# An antibody Fv against a DUF2695 protein

The surface covered by the binder was rich in aspartate and glutamate, and took in helical stretches and adjoining loops of the target. That target was a DUF2695 domain-containing protein from Cytophagales, possibly a single domain of the full protein. All structures and effects on binding described here came from a prediction model, with nothing tested at the bench.

Target sequence: MSAKDEKQKRKALLNSFKQQQRDEKLAGLPLPLTELKALFDYLDEELSETDCDDTLLLTKQFLQKRNLPVTTVTEWLGDHGGYCDCEVLANVEEKFEDVL

Starting Fv: VH: EVQLVESGGGLVQPGGSLRLSCAASGFSISYRYVHWVRQAPGKGLEWVASIRGRRGRTSYADSVKGRFTISADTSKNTAYLQMNSLRAEDTAVYYCARDGVGPDIPPSAHKALAYWGQGTLVTVSS VL: DIQMTQSPSSLSASVGDRVTITCRASQSIRNKLAWYQQKPGKAPKLLIYSASNLYSGVPSRFSGSRSGTDFTLTISSLQPEDFATYYCQQGSNRPTFGQGTKVEIK

Modelled complex:
């Protein structure tokens, strides 16, 4: 195997690893990706008008209005650094940027 | 590795305009706030403006509102500060900084600024 | 805006001294307080986030604490490289900084 072939093989393995990570993130979502995107849009709009109260108040309102599993989603958000509405935007959206 | 590189500083007359750039690497400006923070000679730090590129959400300090415009070009991963109607009191080193403590560290305060550029000097003088 | 009142404005100290700098927020910011070190001609460097969390690579002689709206940065044994200006910054909403504390060689 030539040096060129070894370099191409290493690049392919890296790309496969990155794709596997993205697939695992998508499979672990507690709600549809479209709803997760909509949640982030909702929070961005609401927090431009209202300060975060250090809770998931706006998040819970969004989930309830759309009949999404509130406890499951909010626990998942907390596992990824989203303990309040502003942290959901600041931490969770960036952490999942590669699938958004 | 996260990096921020400011450019575009210089000497400008009062009433003039200048555009600063903040080229970001190691993260996407779509999903994090980028801030401009300035420091006048011998003075403290003053936050100026912020943007999150995904939705173009901006905020401004009262001292610059209506004169400065922050913007982002997500395809270039670069934020801009358009400074119009410049005044002598706008003379400062302008820093670009990113919110949060980093992608590798558990998040806690979303506007703690772990990453700073080296700054670009703006001098407003006749 | 949330006002951050930092004290003292300056202090003189010797290597090995224990140094304490305080900031008071004009309203509750919970734990959303950061401390920065800045040397002349350089960008600020993050020391402490969330009031008491030591940022990666920062020496353990730096510590932060909170009591209500009062926040303290402590340097347990001042070193030659610690002579700098220190700023607090609240991150509850739009960032605001204290006016700074210059730590000088006695």
């Amino acid at each position: 195997m030539s040096a060129k072939d070894e370099k191409q093989k290493r690049k392919a393995l890296l790309n496969s690893f990155k794709q596997q990570q993205r697939d695992e993130k998508l499979a672990g979502l507690p709600l549809p990706l479209t709803e997760l995107k909509a949640l982030f849009d909702y929070l961005d709009e609401e927090l431009s008008e209202t300060d975060c109260d250090d809770t998931l108040l706006l998040t819970k309102q969004f989930l309830q209005k759309r009949n999404l599993p509130v406890t499951t989603v909010t626990e998942w958000l907390g596992d990824h650094g989203g303990y309040c509405d502003c942290e959901v935007l600041a931490n969770v959206e960036e952490k999942f940027e590669d699938v958004l | 590795e996260v990096q921020l590189v400011e450019s575009g500083g210089g000497l400008v007359q009062p009433g003039g305009s200048l555009r600063l750039s903040c080229a970001a690497s190691g993260f996407s400006i779509s999903y994090r706030y980028v801030h401009w923070v300035r420091q006048a000679p011998g003075k403290g730090l003053e936050w100026v403006a912020s943007i999150r590129g995904r939705r173009g959400r901006t905020s401004y300090a009262d001292s610059v509102k209506g004169r400065f415009t922050i913007s982002a070009d997500t395809s270039k991963n670069t934020a801009y500060l358009q400074m119009n109607s410049l005044r002598a009191e706008d003379t400062a080193v302008y820093y670009c900084a990113r919110d949060g403590v980093g992608p590798d560290i558990p998040p806690s305060a979303h506007k703690a600024l772990a990453y700073w550029g080296q700054g670009t000097l703006v001098t407003v003088s006749s | 805006d949330i006002q951050m009142t930092q004290s003292p404005s300056s202090l003189s100290a010797s290597v090995g001294d224990r140094v304490t700098i305080t900031c008071r927020a004009s309203q509750s910011i919970r734990n959303k307080l950061a401390w920065y070190q800045q040397k002349p001609g350089k960008a600020p460097k993050l020391l402490i986030y969330s009031a008491s969390n030591l940022y990666s690579g920062v020496p353990s002689r730096f510590s932060g604490s909170r009591s209500g709206t009062d926040f303290t940065l402590t340097i347990s044994s001042l070193q030659p490289e610690d002579f700098a200006t220190y700023y607090c910054q609240q991150g509850s909403n739009r960032p605001t900084f204290g006016q700074g504390t210059k730590v000088e060689i006695k």

Numbering ran sequentially along each chain and followed no antibody scheme. Binder residues are marked heavy or light, and all others belong to the target. In each round, a script made replacements in the best design so far, the incumbent, and the variant was compared with it.

## CDR-H1 and CDR-H2 against the helices

Round 1 introduced heavy R32K + G56D, and the binder was predicted to bind the target much more readily. In CDR-H1, heavy Arg32 had rested against Glu94 and formed a salt bridge with it. Lysine kept the bridge, packed against Ala90 and hydrogen-bonded to its backbone, perhaps because the smaller charged tip fitted closer to the helix. Position 56 in CDR-H2 made no lasting contact as glycine or aspartate. Heavy Arg54 settled against Glu93, while light Arg30 stopped packing on Asp54. Neither replacement could be credited alone, and both were carried forward.

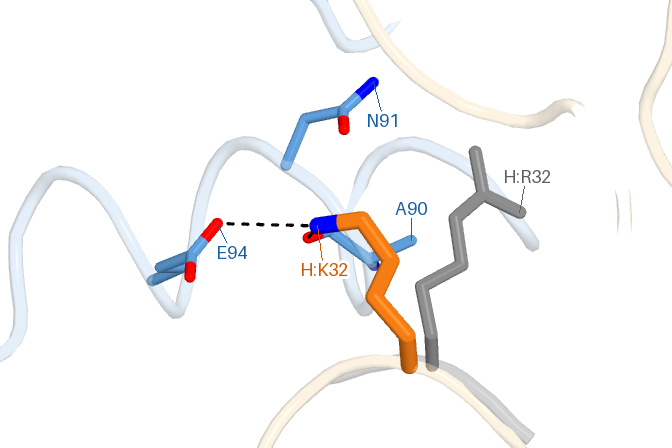
Heavy R32K near Ala90, Asn91 and Glu94, with the old binder laid onto the new pose; the old side chain is gray, the new one orange and target residues blue. Throughout, dashed lines are the polar contacts of just the one model drawn; the text follows the consensus of the predictions, so the two can differ.

In round 2, the heavy R52K + P103S mutations severely compromised predicted affinity. Heavy Arg52 in CDR-H2 had bridged to Asp44 and Glu93, lain against Leu89 and hydrogen-bonded to its backbone. Heavy Pro103 in CDR-H3 had no regular partner. The variant could not be placed reliably, so its contacts were unknown. Lysine may have been unable to match the reach of arginine's broad guanidinium group, though losing proline could also have loosened CDR-H3. The incumbent stayed.

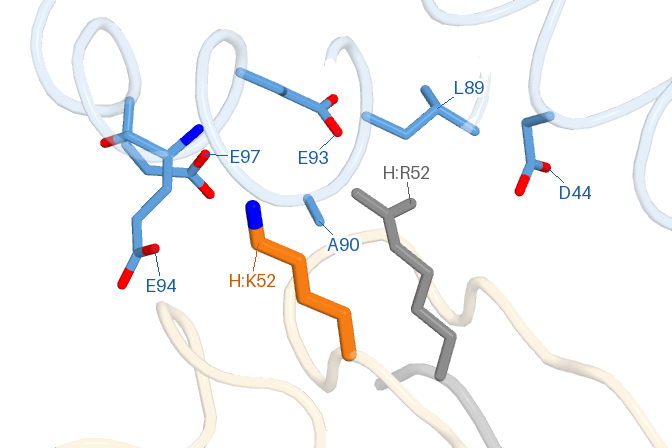
Heavy R52K with Asp44, Leu89, Ala90, Glu93, Glu94 and Glu97.

Round 3 gave mutant heavy K32R + R52Y, whose modelled binding was greatly diminished. It gave up the lysine that touched Ala90 and the arginine that linked Asp44, Leu89 and Glu93, and no dependable pose emerged. The starting design had accommodated heavy Arg32, so the bulky, uncharged tyrosine was the likelier cause. Neither replacement was kept.

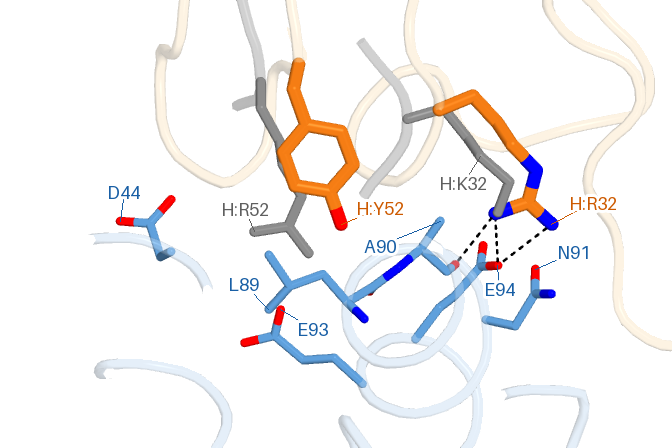
Heavy R52Y + K32R with Asp44, Leu89, Ala90, Asn91, Glu93 and Glu94.

Carrying heavy R55Y in round 4, the binder was expected to attach far less firmly. Heavy Arg55 in CDR-H2 had lain along Phe40, Asp41 and Asp44, with salt bridges to Asp41 and Glu93. The variant's position on the target was too uncertain to read. Tyrosine cannot form salt bridges, which plausibly mattered between these carboxylates, and the arginine was retained.

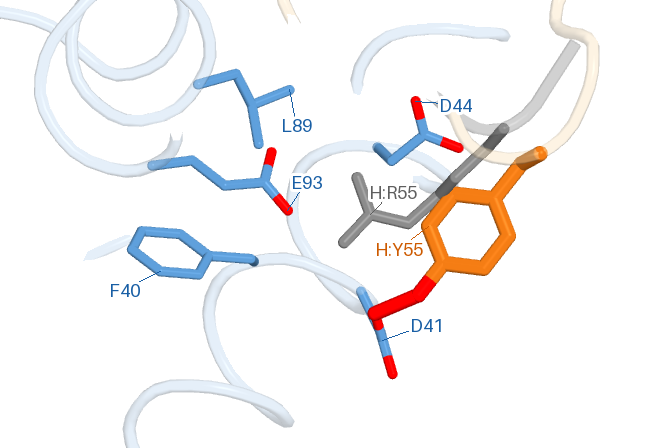
Heavy R55Y with Phe40, Asp41, Asp44, Leu89 and Glu93.

## The light chain and the Asp51 loop

In round 5, the computed affinity of light K32R + S92G came out ahead of the incumbent's. Light Lys32 in CDR-L1 had paired with Asp54, whereas arginine packed against Asp51 and formed its salt bridge there. In CDR-L3, light Ser92 had hydrogen-bonded to Asp51, which glycine only brushed. Neighbouring light Asn93 now bonded to Asp51 through both side chain and backbone, and to the backbone of Leu47, although heavy Arg52 lost its bridge to Asp44. Glycine may have let CDR-L3 sit closer, but the replacements were not separated. The pair joined the incumbent.

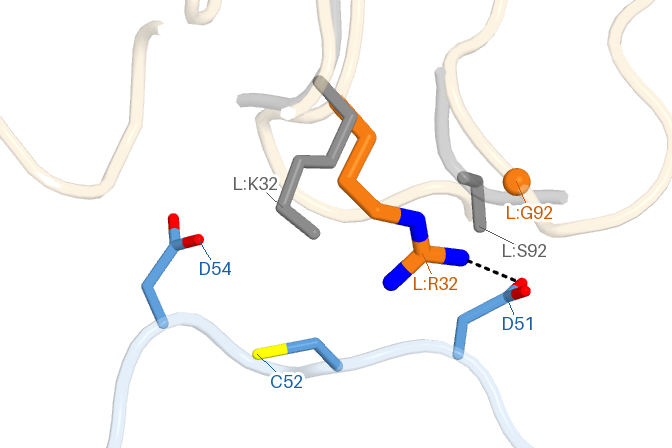
Light K32R + S92G with Asp51, Cys52 and Asp54.

## CDR-H2 around Asp44 and Glu93

With heavy R57L in round 6, the binder was predicted to bind much less readily. Heavy Arg57 in CDR-H2 had formed salt bridges with Asp44 and Glu45 and rested on Ser48. Leucine merely leaned on Asp44. Heavy Arg52 and Arg55 took up bridges to Asp44, yet this apparently did not make up for putting a hydrophobic group beside exposed acids. The replacement was dropped.

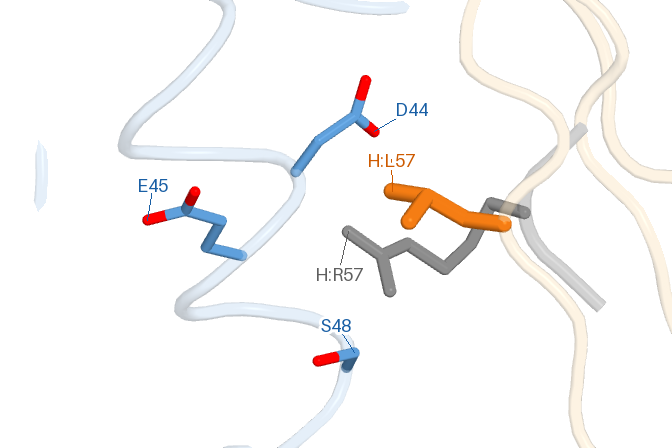
Heavy R57L with Asp44, Glu45 and Ser48.

The heavy S28N + R55K mutations of round 7 reduced modelled affinity. Position 28 in CDR-H1 stayed peripheral: serine had grazed Glu94, and asparagine grazed Glu94 and Glu97. Heavy Lys55 packed and paired with Asp41 but lacked arginine's contacts with Phe40, Asp44 and Glu93. New bridges from heavy Arg52 to Asp44 and heavy Arg54 to Asp41 appeared, as did a hydrogen bond from heavy His110 to Glu87. The result suggested that charge alone was insufficient at position 55, though the lysine was not tested by itself. The incumbent stood.

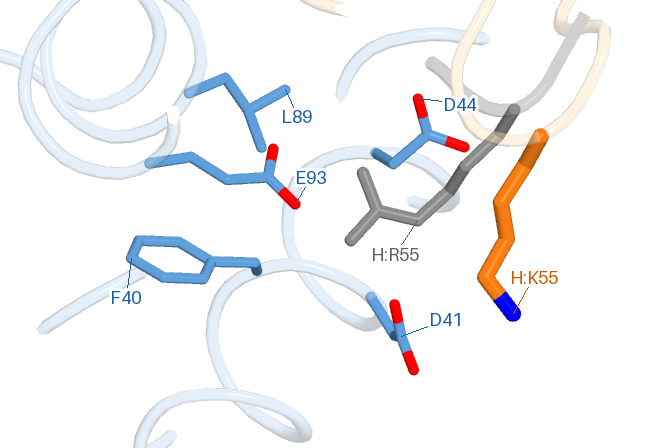
Heavy R55K with Phe40, Asp41, Asp44, Leu89 and Glu93.

For the round 8 mutant, heavy R52N + light R32S, predicted binding fell sharply. Heavy Asn52 kept none of arginine's hold on Leu89 and Glu93, and light Ser32 let go of Asp51. Heavy Tyr31 also lost its hydrogen bond to Glu97, and heavy Arg54 and Arg55 stopped packing on Glu93 and Phe40, respectively. Both new side chains were probably too short, as well as uncharged, and both were discarded.

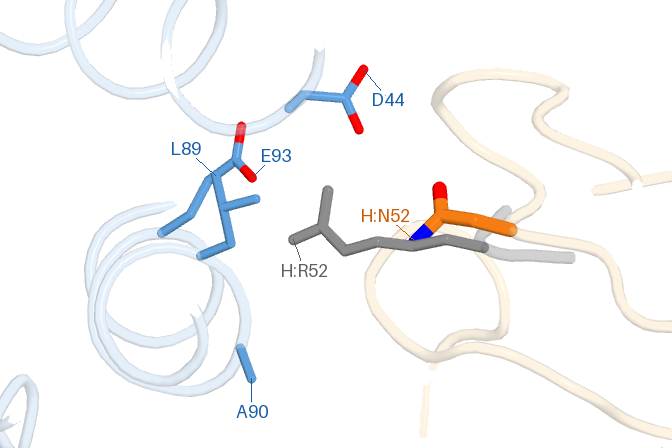
Heavy R52N with Asp44, Leu89, Ala90 and Glu93.

Carrying only heavy R52S in round 9, the binder was expected to attach far less firmly. Serine found no steady partner where arginine had engaged Leu89 and Glu93. Packing also lapsed between heavy Lys32 and Ala90, heavy Arg55 and Phe40, and heavy Pro107 and Glu87. This lone replacement suggested that heavy Arg52 helped seat the surrounding loops, and the arginine remained.

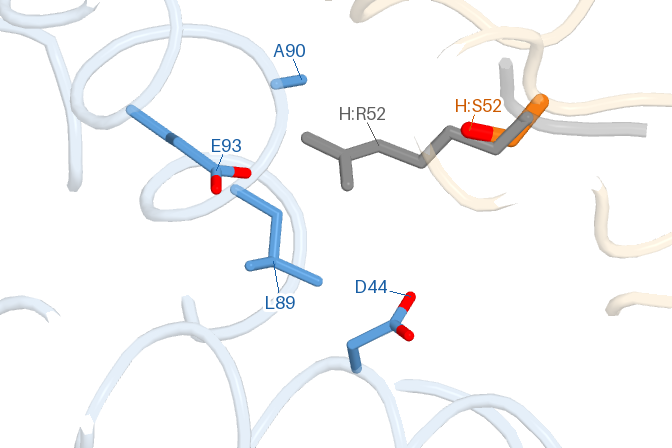
Heavy R52S with Asp44, Leu89, Ala90 and Glu93.

## CDR-H3 and the flanking loops

In round 10, the predicted affinity of heavy G102N exceeded the incumbent's. Heavy Gly102 in CDR-H3 had skimmed Glu87 and Asn91, and asparagine made no persistent contact itself. Its neighbours shifted: heavy Pro103 packed on Asn91 and made a backbone hydrogen bond to Tyr83, heavy Pro106 settled against Tyr83, and heavy Pro107 left Glu87. The benefit therefore seemed indirect, possibly through a change in the loop's preferred shape. Heavy Asn102 was carried forward.

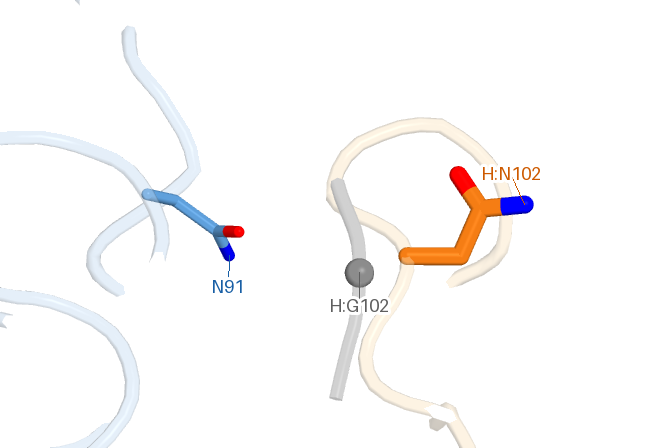
Heavy G102N with Asn91.

Given heavy R55Y + light G92S in round 11, the binder was modelled as binding less readily. On this background the tyrosine could be placed, packing on Asp41 and Asp44 and hydrogen-bonding to Asp41 and Glu93. Neutral bonds thus replaced arginine's salt bridges, and the Phe40 contact disappeared. Light Ser92, like glycine, hardly reached Asp51. Light Asn93 lost its bonds to the Leu47 and Thr50 backbones, and light Arg32 stopped packing on Asp51 while gaining a bridge to Asp54. Either replacement could have contributed, and neither was adopted.

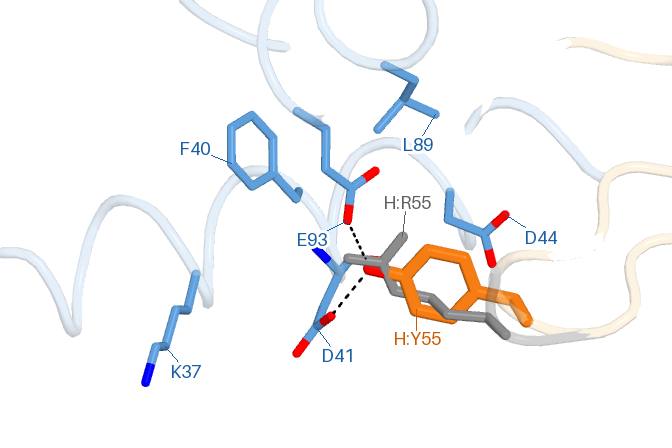
Heavy R55Y with Lys37, Phe40, Asp41, Asp44, Leu89 and Glu93.

The heavy R52K + P103L mutations of round 12 weakened computed affinity. Heavy Lys52 paired with Asp44, leaving Leu89 and Glu93 without the contacts arginine had supplied. Heavy Leu103 still packed on Asn91 but lacked proline's backbone bond to Tyr83. Heavy Lys111 gained a bridge to Asp54, while packing on Phe40 and Glu87 receded. Lysine again seemed a poor substitute for arginine, although the proline's share could not be separated. The incumbent was unchanged.

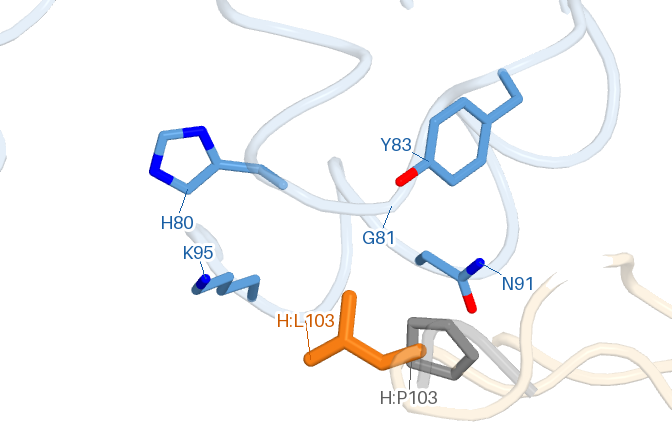
Heavy P103L with His80, Gly81, Tyr83, Asn91 and Lys95.

## The helix face from Glu93 to Glu97 and its neighbours

Round 13 produced mutant heavy Y31K, with greatly diminished predicted binding. Heavy Tyr31 in CDR-H1 had spread across Glu93, Glu94 and Glu97 and hydrogen-bonded to Glu97. Lysine formed a salt bridge with Glu97 but packed only on Glu94. Heavy Lys32, Arg52 and Arg55 also lost their packing on Ala90, Leu89 and Phe40, respectively, despite new contacts from heavy Lys111 to Cys52 and Asp54. Even among glutamates, the ring's broad coverage appeared to be worth more than an added positive charge. Tyrosine was retained.

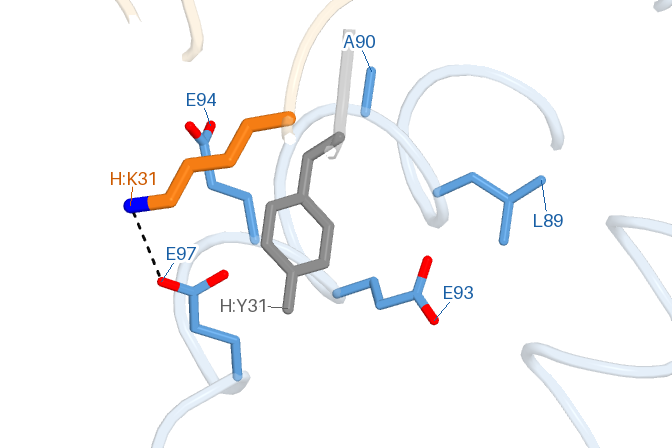
Heavy Y31K with Leu89, Ala90, Glu93, Glu94 and Glu97.

Carrying heavy R55S in round 14, the binder was expected to attach less firmly. Serine hydrogen-bonded to Asp44, but arginine's packing on Phe40 and Asp44 and its bridges to Asp41 and Glu93 were gone. Heavy Arg52 picked up Asp44, and heavy Arg57 lost Glu45. Like tyrosine and lysine, serine apparently could not reproduce arginine's charged link between the helices. The contacts did not explain why it cost less than tyrosine had in round 4. It was not kept.

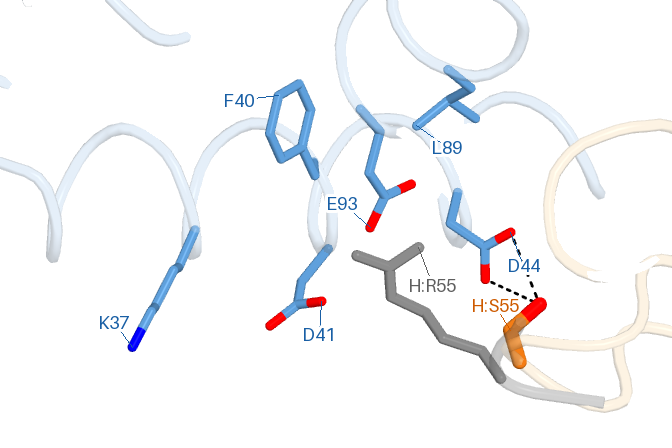
Heavy R55S with Lys37, Phe40, Asp41, Asp44, Leu89 and Glu93.

In round 15, the modelled affinity of heavy Y31D + P103E came out far behind the incumbent's. The variant removed the ring covering Glu93, Glu94 and Glu97 and the proline touching Tyr83 and Asn91, and it yielded no trustworthy pose. Repulsion between the new carboxylates and the acidic surface was plausible, as was simple loss of packing. Both replacements were set aside.

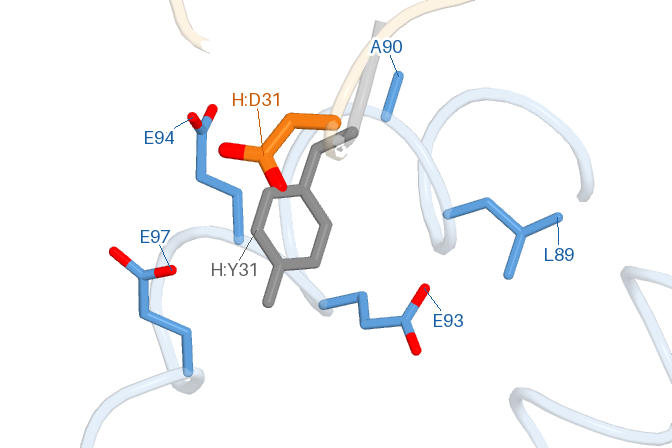
Heavy Y31D with Leu89, Ala90, Glu93, Glu94 and Glu97, the variant laid onto the earlier design's pose.

## The whole interface

The best design was the one from round 10, combining heavy R32K + G56D + G102N with light K32R + S92G. It was predicted to bind far better than the starting Fv, with a confidently modelled interface.

Final Fv: VH: EVQLVESGGGLVQPGGSLRLSCAASGFSISYKYVHWVRQAPGKGLEWVASIRGRRDRTSYADSVKGRFTISADTSKNTAYLQMNSLRAEDTAVYYCARDGVNPDIPPSAHKALAYWGQGTLVTVSS VL: DIQMTQSPSSLSASVGDRVTITCRASQSIRNRLAWYQQKPGKAPKLLIYSASNLYSGVPSRFSGSRSGTDFTLTISSLQPEDFATYYCQQGGNRPTFGQGTKVEIK

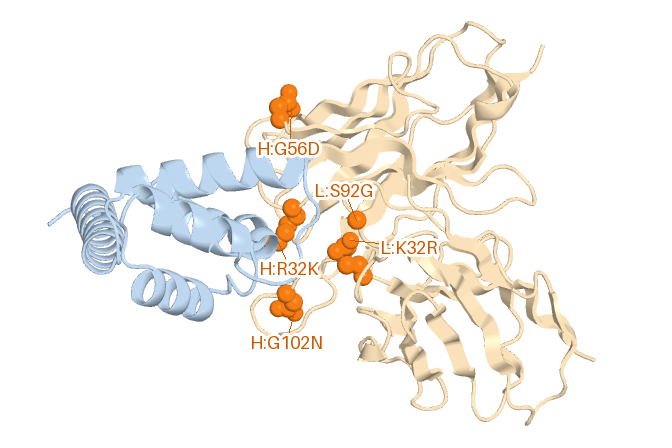
The whole final complex, with the target pale blue, the binder pale orange and side chains that differ from the start as orange spheres.

Against this target, the predictions favored arginine at heavy 52 for Leu89 and Glu93, at heavy 55 for Phe40, Asp41 and Glu93, and at heavy 57 for Asp44 and Glu45. They favored tyrosine's broad ring at heavy 31, beside a lysine at heavy 32 reaching Ala90 and Glu94. In CDR-H3, heavy Asn102 was preferred to glycine, with heavy Pro103 and Pro106 meeting Tyr83. Light Arg32 and Gly92 were favored as a pair, with light Arg32 and Asn93 holding Asp51.

The predictions argued against short, neutral or hydrophobic substitutes for those CDR-H2 arginines, and against trading heavy Tyr31 for a charge of either sign. Variants with lysine at heavy 52 or 55 also fell behind, though each carried another replacement. Positive charge appeared to help where the side chain also had the shape to pack against the target.